# Fitting a nanobody to a mycobacterial Xre/MbcA/ParS-like antitoxin protein

How can one binder satisfy greasy side chains, charged groups and loop backbone all at once? That is the problem posed by this site on an antitoxin Xre/MbcA/ParS-like toxin-binding domain-containing protein from Mycobacteriaceae. All complexes described here are computer models, and the binding outcomes are predictions drawn from them, not measurements.

Target sequence: MSTHRVEYLASIFTRAQLARWIGVSPSQTSRWASGVERPGPAAAPALIDLEHVYSRARLVWGEEAARIWLESANAFLGGGRPLDVLLTDGPARVLEALDAEMWGGAA

Starting nanobody: QVQLVESGGGLVQPGGSLRLSCAASRSISSFYITGWYRQAPGKERESVASHSDDGSIYYADSVKGRFTISRDNAKNTVYLQMNSLKPEDTAVYYCTTISSRYGSSSWGQGTQVTVSS

Predicted starting complex, target first:
Amino acid sequence: MSTHRVEYLASIFTRAQLARWIGVSPSQTSRWASGVERPGPAAAPALIDLEHVYSRARLVWGEEAARIWLESANAFLGGGRPLDVLLTDGPARVLEALDAEMWGGAA
Amino acid sequence: QVQLVESGGGLVQPGGSLRLSCAASRSISSFYITGWYRQAPGKERESVASHSDDGSIYYADSVKGRFTISRDNAKNTVYLQMNSLKPEDTAVYYCTTISSRYGSSSWGQGTQVTVSS
């Protein structure tokens, strides 16, 4: 878990959104991004999973569109946002949703 | 590239209502995702509402039950109906789209909403 990962994700999703998503304070997210503190065992896996899923999604839509997709409701995920499902269920379901977007109507 | 123009912002008292409009330069009937984001002074931009082409709708918890996203395909316009407005809703509101399943994002210039007594 590196300070680069948190700093990178905060530049995309904002420190405030990451904090709300994980359930911590914005000041704690800032301490992670600056390297004063490392994410704990509850937060670190979620941050790793977010970076992984985002890197896959941005290959499909590019940077801003991938963020919008992660923040928008998705019927494959039962109406949940990929960003939220990622936190509760891990990356596998979200990657399946991404595959469904890419291959759902492919001929 | 899709051009988006927001309108309908203004000054309103707490408890009041506004309807924001987002006029698109192209037909919105096939848009993959349409949405509203907002950015308050000194804060970062956040998602408020979105409508996906699969029929799914998202609202941020802070606006759920008060805001409604909708669209009128005949007018190429996306709307955000904002009821029971609070001072914390004060922000510049931006319309955004992903125009096709693999398309890039487009953003409007924003419209100011100010809620104060």

Numbering runs sequentially along each chain, not by an antibody scheme. The target presents nonpolar Ile68 and Trp69, acidic Glu64 and Glu101, and a loop from Ser72 to Ala75. Each round edits the reference, the best design so far, and is compared with it.

## Round 1: Asp53Ser and Ser104Glu

As far as binding the target goes, Asp53Ser with Ser104Glu is predicted to be beneficial. Binder position 53, in CDR2, makes no steady contact before or after. In CDR3, position 104 goes from no steady contact to grazing the target's Gly62 and Ala65. So small a change hardly explains the gain, and neither edit can be credited alone. Both enter the reference.

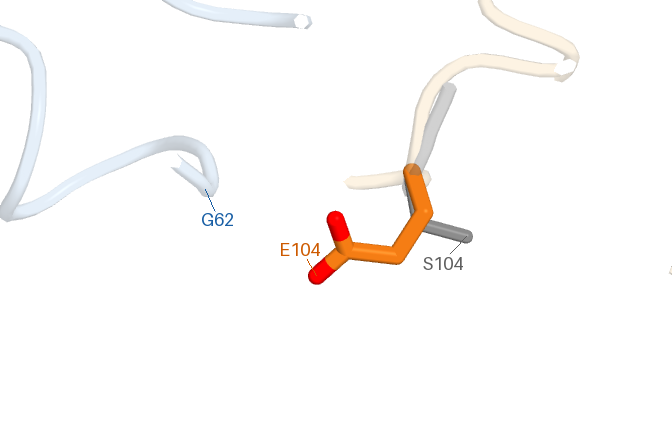
Ser104Glu beside the target's Gly62, with the old side chain gray, the new one orange and target residues blue. Here and below, any dashes link polar atoms that lie close in one sampled model; only those that persist from model to model count as bonds in the text.

## Round 2: Ser105Lys

Under the Ser105Lys variant, interaction with the target is expected to be strongly disfavoured. The CDR3 serine hydrogen-bonds to the target's Glu64 and rests against Ala65. With lysine, the binder cannot be placed reliably. A positive charge near glutamate looks attractive, but there may be no room for so long a side chain.

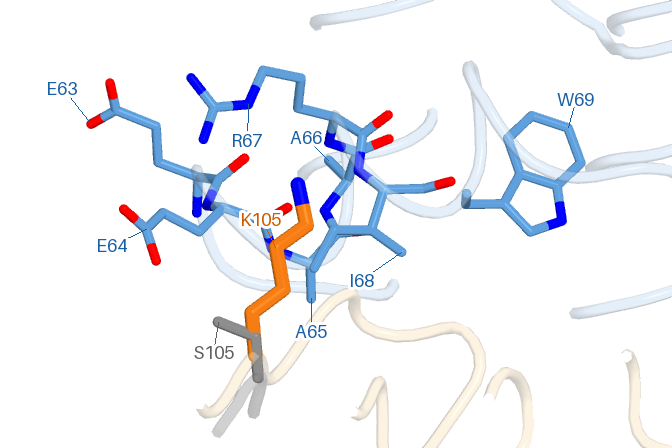
Ser105Lys laid onto the reference pose, with target residues Glu63 through Trp69.

## Round 3: Ser50Arg

What Ser50Arg does to predicted binding is reduce it sharply. This CDR2 serine sits against the target's Ser72, whereas the arginine variant yields no trustworthy arrangement. A long, charged side chain plausibly crowds a spot that serine fits.

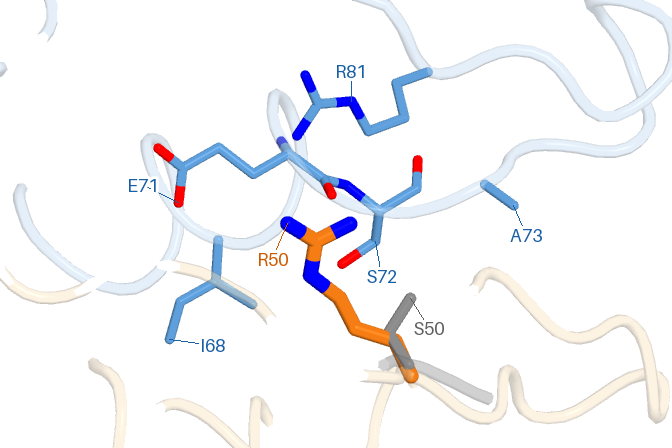
Ser50Arg laid onto the reference pose, near the target's Ile68, Glu71, Ser72, Ala73 and Arg81.

## Round 4: Ser105Ala

Ser105Ala likely makes the binder neither tighter nor looser in the model. Alanine still leans on the target's Glu64 but gives up the hydrogen bond to it and the contact with Ala65. The hydroxyl thus seems dispensable, and small size more important. The reference keeps serine.

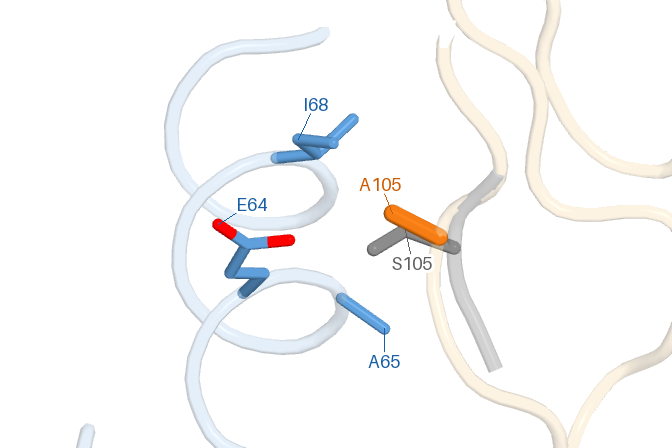
Ser105Ala beside the target's Glu64, Ala65 and Ile68.

## Round 5: Arg101Lys and Tyr102Ser

The model suggests that Arg101Lys with Tyr102Ser leaves affinity lower than before. In CDR3, the binder's Arg101 forms a salt bridge with the target's Glu101 and a backbone hydrogen bond to Trp61. The binder's Tyr102 touches the target's Val60 and hydrogen-bonds to the backbone of Glu101 and Met102. Neither replacement holds a steady contact, so retaining the charge does not appear to be enough, though the edits' effects cannot be separated.

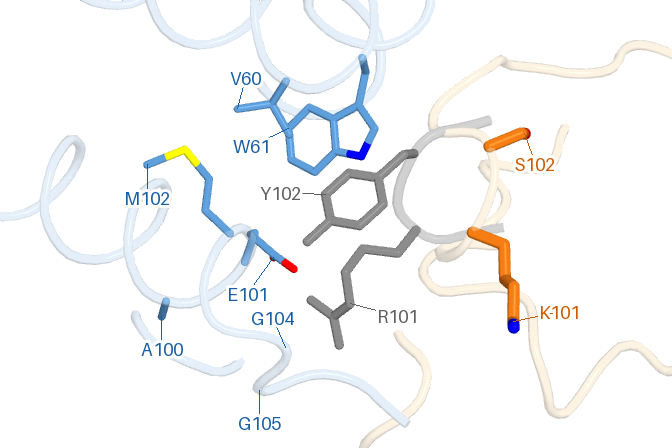
Arg101Lys and Tyr102Ser near the target's Val60, Trp61, Glu101 and Met102.

## Round 6: Ile33Val

Set against the reference, Ile33Val is predicted to bind worse. The CDR1 isoleucine reaches the target's Ile68, Trp69 and Ser72, while valine, one carbon smaller, reaches only Ser72. Leaving the hydrophobic residues less covered is the likely cost.

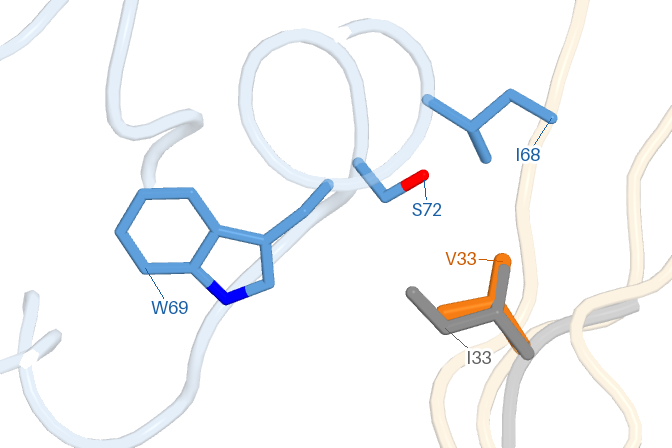
Ile33Val with the target's Ile68, Trp69 and Ser72.

## Round 7: Tyr32Arg

For modelled binding, Tyr32Arg is beneficial. The CDR1 tyrosine lies against the target's Trp61, Trp69 and Glu101, hydrogen-bonding to Trp69 and Glu101. Arginine trades all this for a salt bridge with Glu101. Meanwhile the binder's Arg101 loses its own bridge to that glutamate, and its Tyr102 loses hydrogen bonds to the target backbone. Position 32 may simply be the better place from which to pair with this acid. Arg32 joins the reference.

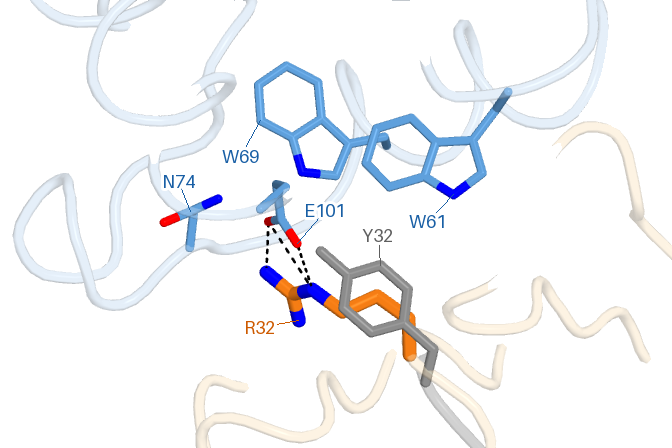
Tyr32Arg with the target's Trp61, Trp69, Asn74 and Glu101.

## Round 8: Ser99Asp

With Ser99Asp, the computed interaction is heavily disfavoured. This CDR3 serine has no steady target contact, yet with aspartate the model settles on no dependable binding position. Contacts do not explain this; a disturbed loop shape or repulsion from the target's acids are possibilities.

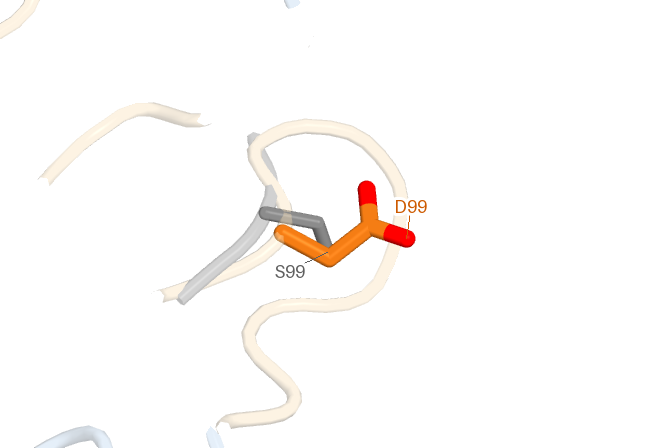
Ser99Asp laid onto the reference pose, with no target residue close enough to draw.

## Round 9: Ser56Tyr

The effect of Ser56Tyr on predicted binding is a large reduction. The CDR2 serine nestles against the target's Ala73 and Asn74 and hydrogen-bonds to the backbone of Ala75. Tyrosine instead lies across Ala75, Gly78 and Gly79 without that bond. The binder's Ser52 and Asp54 also lose their bonds to the target backbone, suggesting that the ring unseats its neighbours. Packing gained elsewhere does not appear to compensate.

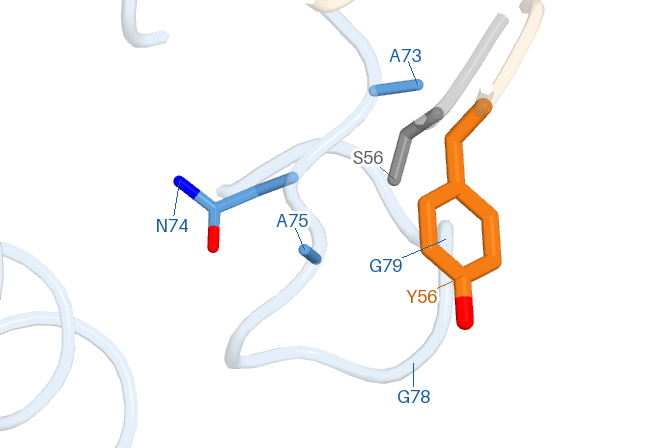
Ser56Tyr with the target's Ala73, Asn74, Ala75, Gly78 and Gly79.

## Round 10: Asp54Glu

Asp54Glu is expected to make a much looser binder. In CDR2, aspartate hydrogen-bonds to the backbone of the target's Ala75. Glutamate still touches Ala75 but loses the bond, and the binder's Ser52 loses its bond to the target's Ala73. The charge is unchanged, so the extra methylene probably spoils the geometry.

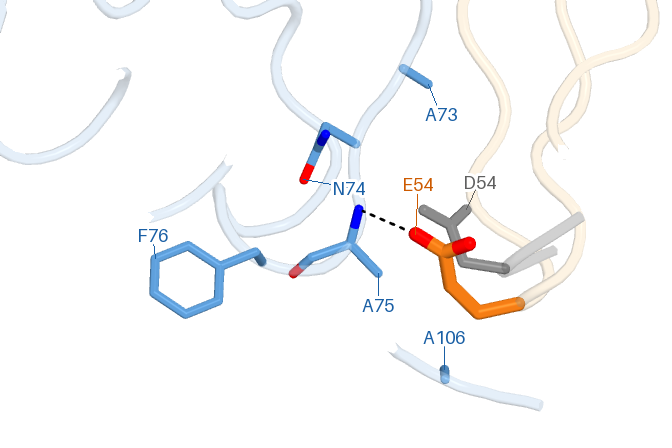
Asp54Glu near the target's Ala73, Asn74, Ala75 and Phe76.

## Round 11: Ser105Ala

The model suggests that Ser105Ala, now alongside Arg32, leaves affinity higher than before. Alanine again replaces a hydrogen bond to the target's Glu64 with simple packing. The contacts do not explain why an edit that was neutral in round 4 helps here, although the different background may matter. Ala105 is carried forward.

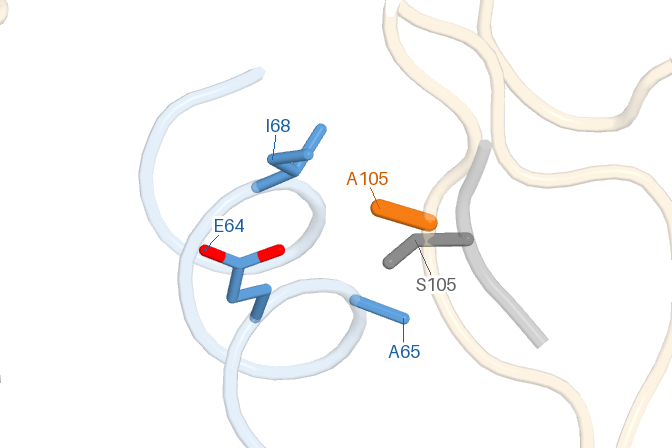
Ser105Ala next to the target's Glu64, Ala65 and Ile68.

## Round 12: Ser56Tyr and Gly103Ser

Compared with the reference, Ser56Tyr with Gly103Ser is predicted to bind far worse. Tyr56 again costs CDR2 its hold on the backbone of the target's Ala75. In CDR3, Gly103 makes a backbone-to-backbone hydrogen bond with the target's Gly62, whereas serine only brushes Trp61, Gly62 and Ala65. Since Ser56Tyr is damaging alone, the serine's share is unknown.

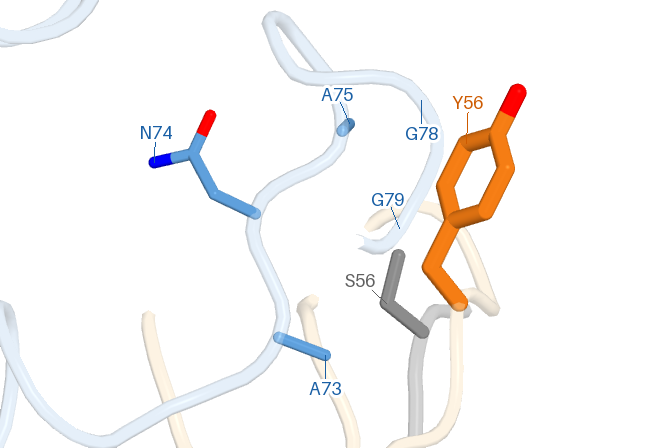
Ser56Tyr beside the target's Ala73 through Ala75, Gly78 and Gly79.

## Round 13: Ser56Tyr

As far as predicted binding goes, Ser56Tyr alone is again severely detrimental. The ring lies over the target's Ala75, Gly78 and Gly79, and binder positions 52, 54 and 56 lose their hydrogen bonds to the target backbone. A large drop therefore needs no edit at position 103.

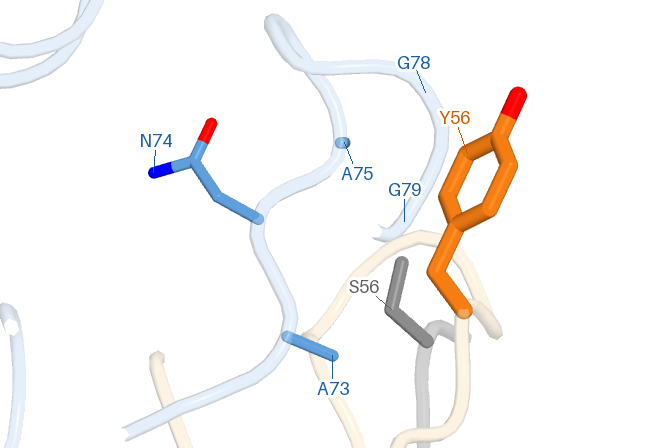
Ser56Tyr among the target's Ala73, Asn74, Ala75, Gly78 and Gly79.

## Round 14: Ile33Leu and Asp54Glu

Under Ile33Leu with Asp54Glu, the modelled interaction is strongly disfavoured. Leucine keeps isoleucine's contacts with the target's Trp69 and Ser72. Glu54 again misses the Ala75 backbone bond, and the binder's Glu44, Ser50 and Ser52 lose hydrogen bonds too. Asp54Glu could account for the drop, leaving leucine's effect unresolved.

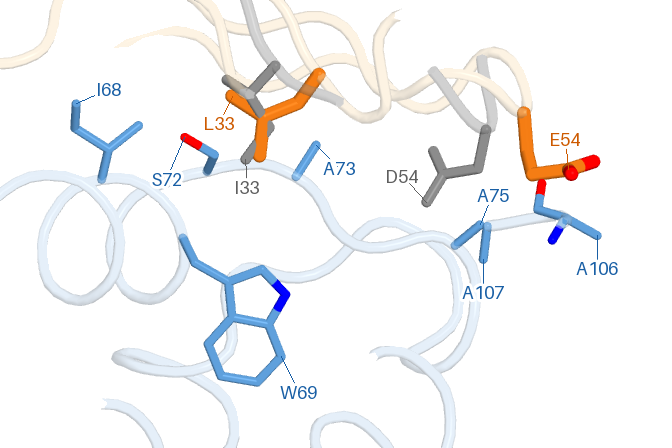
Ile33Leu and Asp54Glu with the target's Ile68, Trp69, Ser72, Ala73 and Ala75.

## Round 15: Ile33Leu and Ser56Tyr

What Ile33Leu with Ser56Tyr does to expected binding is cut it steeply. Leu33 still meets the target's Trp69 and Ser72, while Tyr56 shifts toward Gly78 and Gly79 and the same CDR2 bonds vanish. Leucine does not rescue tyrosine, but little else can be concluded about it.

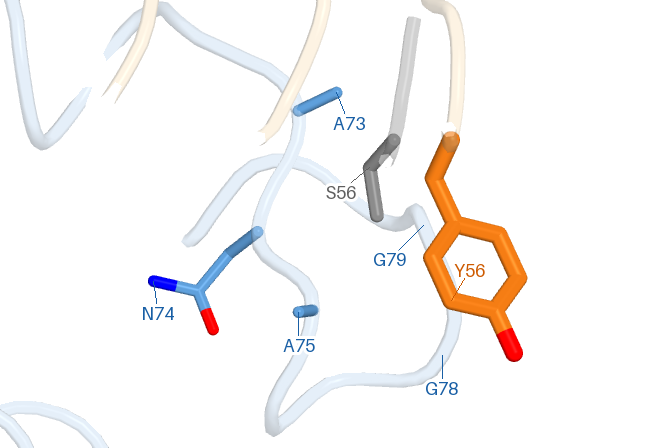
Ser56Tyr near the target's Ala73 through Ala75, Gly78 and Gly79.

## Round 16: Ser52Pro

Ser52Pro likely makes a looser binder, according to the model. The CDR2 serine hydrogen-bonds to the backbone of the target's Ala73. Proline has no donor and merely touches that residue, which plausibly explains the decline. The binder's Ser100 also loses its backbone bond to the target's Trp61.

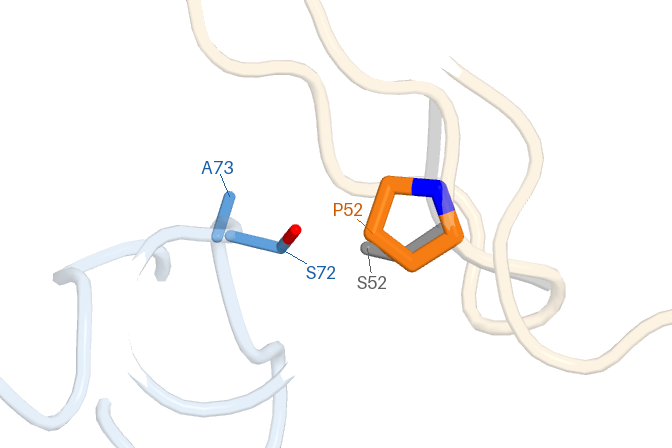
Ser52Pro beside the target's Ser72 and Ala73.

## Round 17: Arg32Pro

The model suggests that Arg32Pro leaves affinity far lower than before. The salt bridge to the target's Glu101 disappears, and proline makes no steady contact. The binder's neighbouring Ile33 also comes off the target's Trp69, so a distorted CDR1 may compound the lost charge pairing.

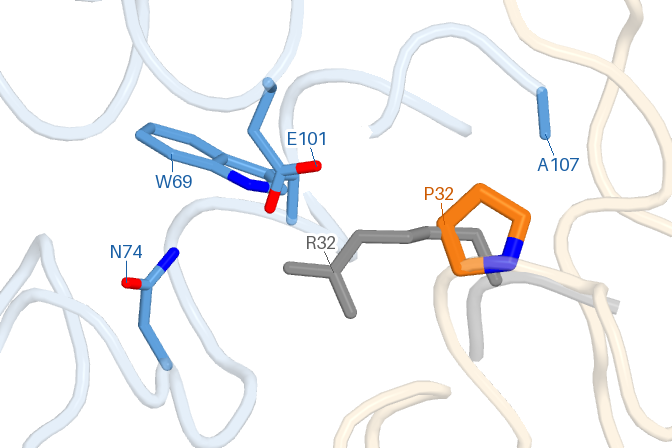
Arg32Pro with the target's Trp69, Asn74, Glu101 and Ala107.

## Round 18: Asp54Glu

Relative to the reference, Asp54Glu is predicted to bind worse, though by less than in round 10. Glutamate again touches the target's Ala75 without bonding to its backbone, and the binder's Ser52 again loses its bond to the target's Ala73. The shorter acid seems the better fit in both backgrounds.

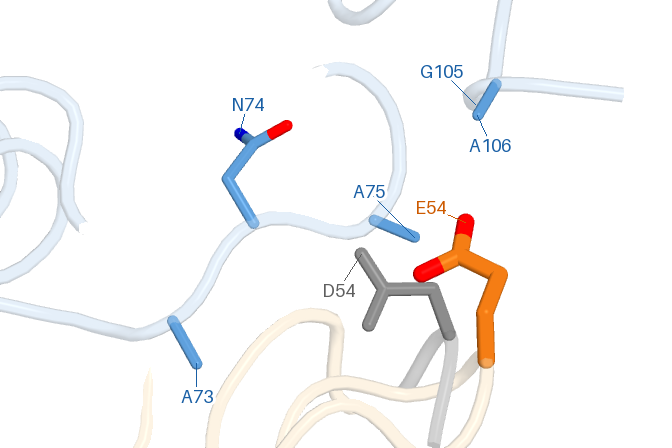
Asp54Glu near the target's Ala73, Asn74, Ala75, Gly105 and Ala106.

## What this target wants from a binder

The best design is the reference from round 11, carrying Tyr32Arg, Asp53Ser, Ser104Glu and Ser105Ala. It is predicted to bind far better than the start, with moderate confidence in its modelled interface.

Final nanobody: QVQLVESGGGLVQPGGSLRLSCAASRSISSFRITGWYRQAPGKERESVASHSSDGSIYYADSVKGRFTISRDNAKNTVYLQMNSLKPEDTAVYYCTTISSRYGEASWGQGTQVTVSS

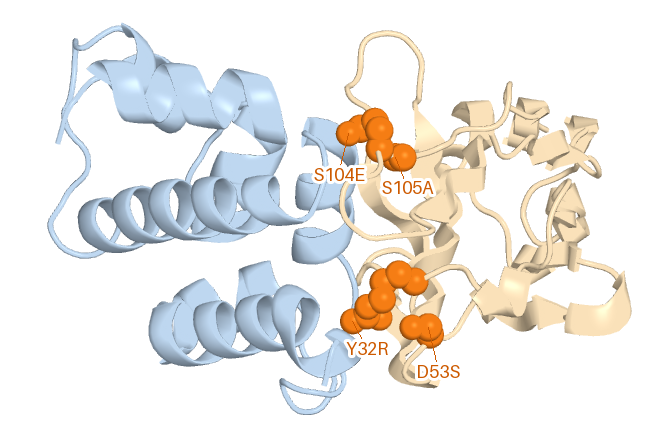
The final complex, with the target pale blue, the binder pale orange and side chains that differ from the start as orange spheres.

The predictions favor arginine at binder position 32, paired with the target's Glu101, and isoleucine over valine at 33, against Trp69. The binder's Tyr37, Thr96, Ile98 and Trp107 cover the target's Ile68, though none was varied.

In CDR2, they favor short polar side chains: Ser50 bonding to the target's Ser72, and Ser52, Asp54 and Ser56 bonding to the backbone of Ala73 and Ala75. In CDR3, they favor a small residue at 105, beside the target's Glu64, and keeping the binder's Arg101 and Tyr102 as a pair.

The predictions argue against bulk at binder positions 50, 56 and 105, a longer acid at 54, proline at 32 or 52, and aspartate at 99.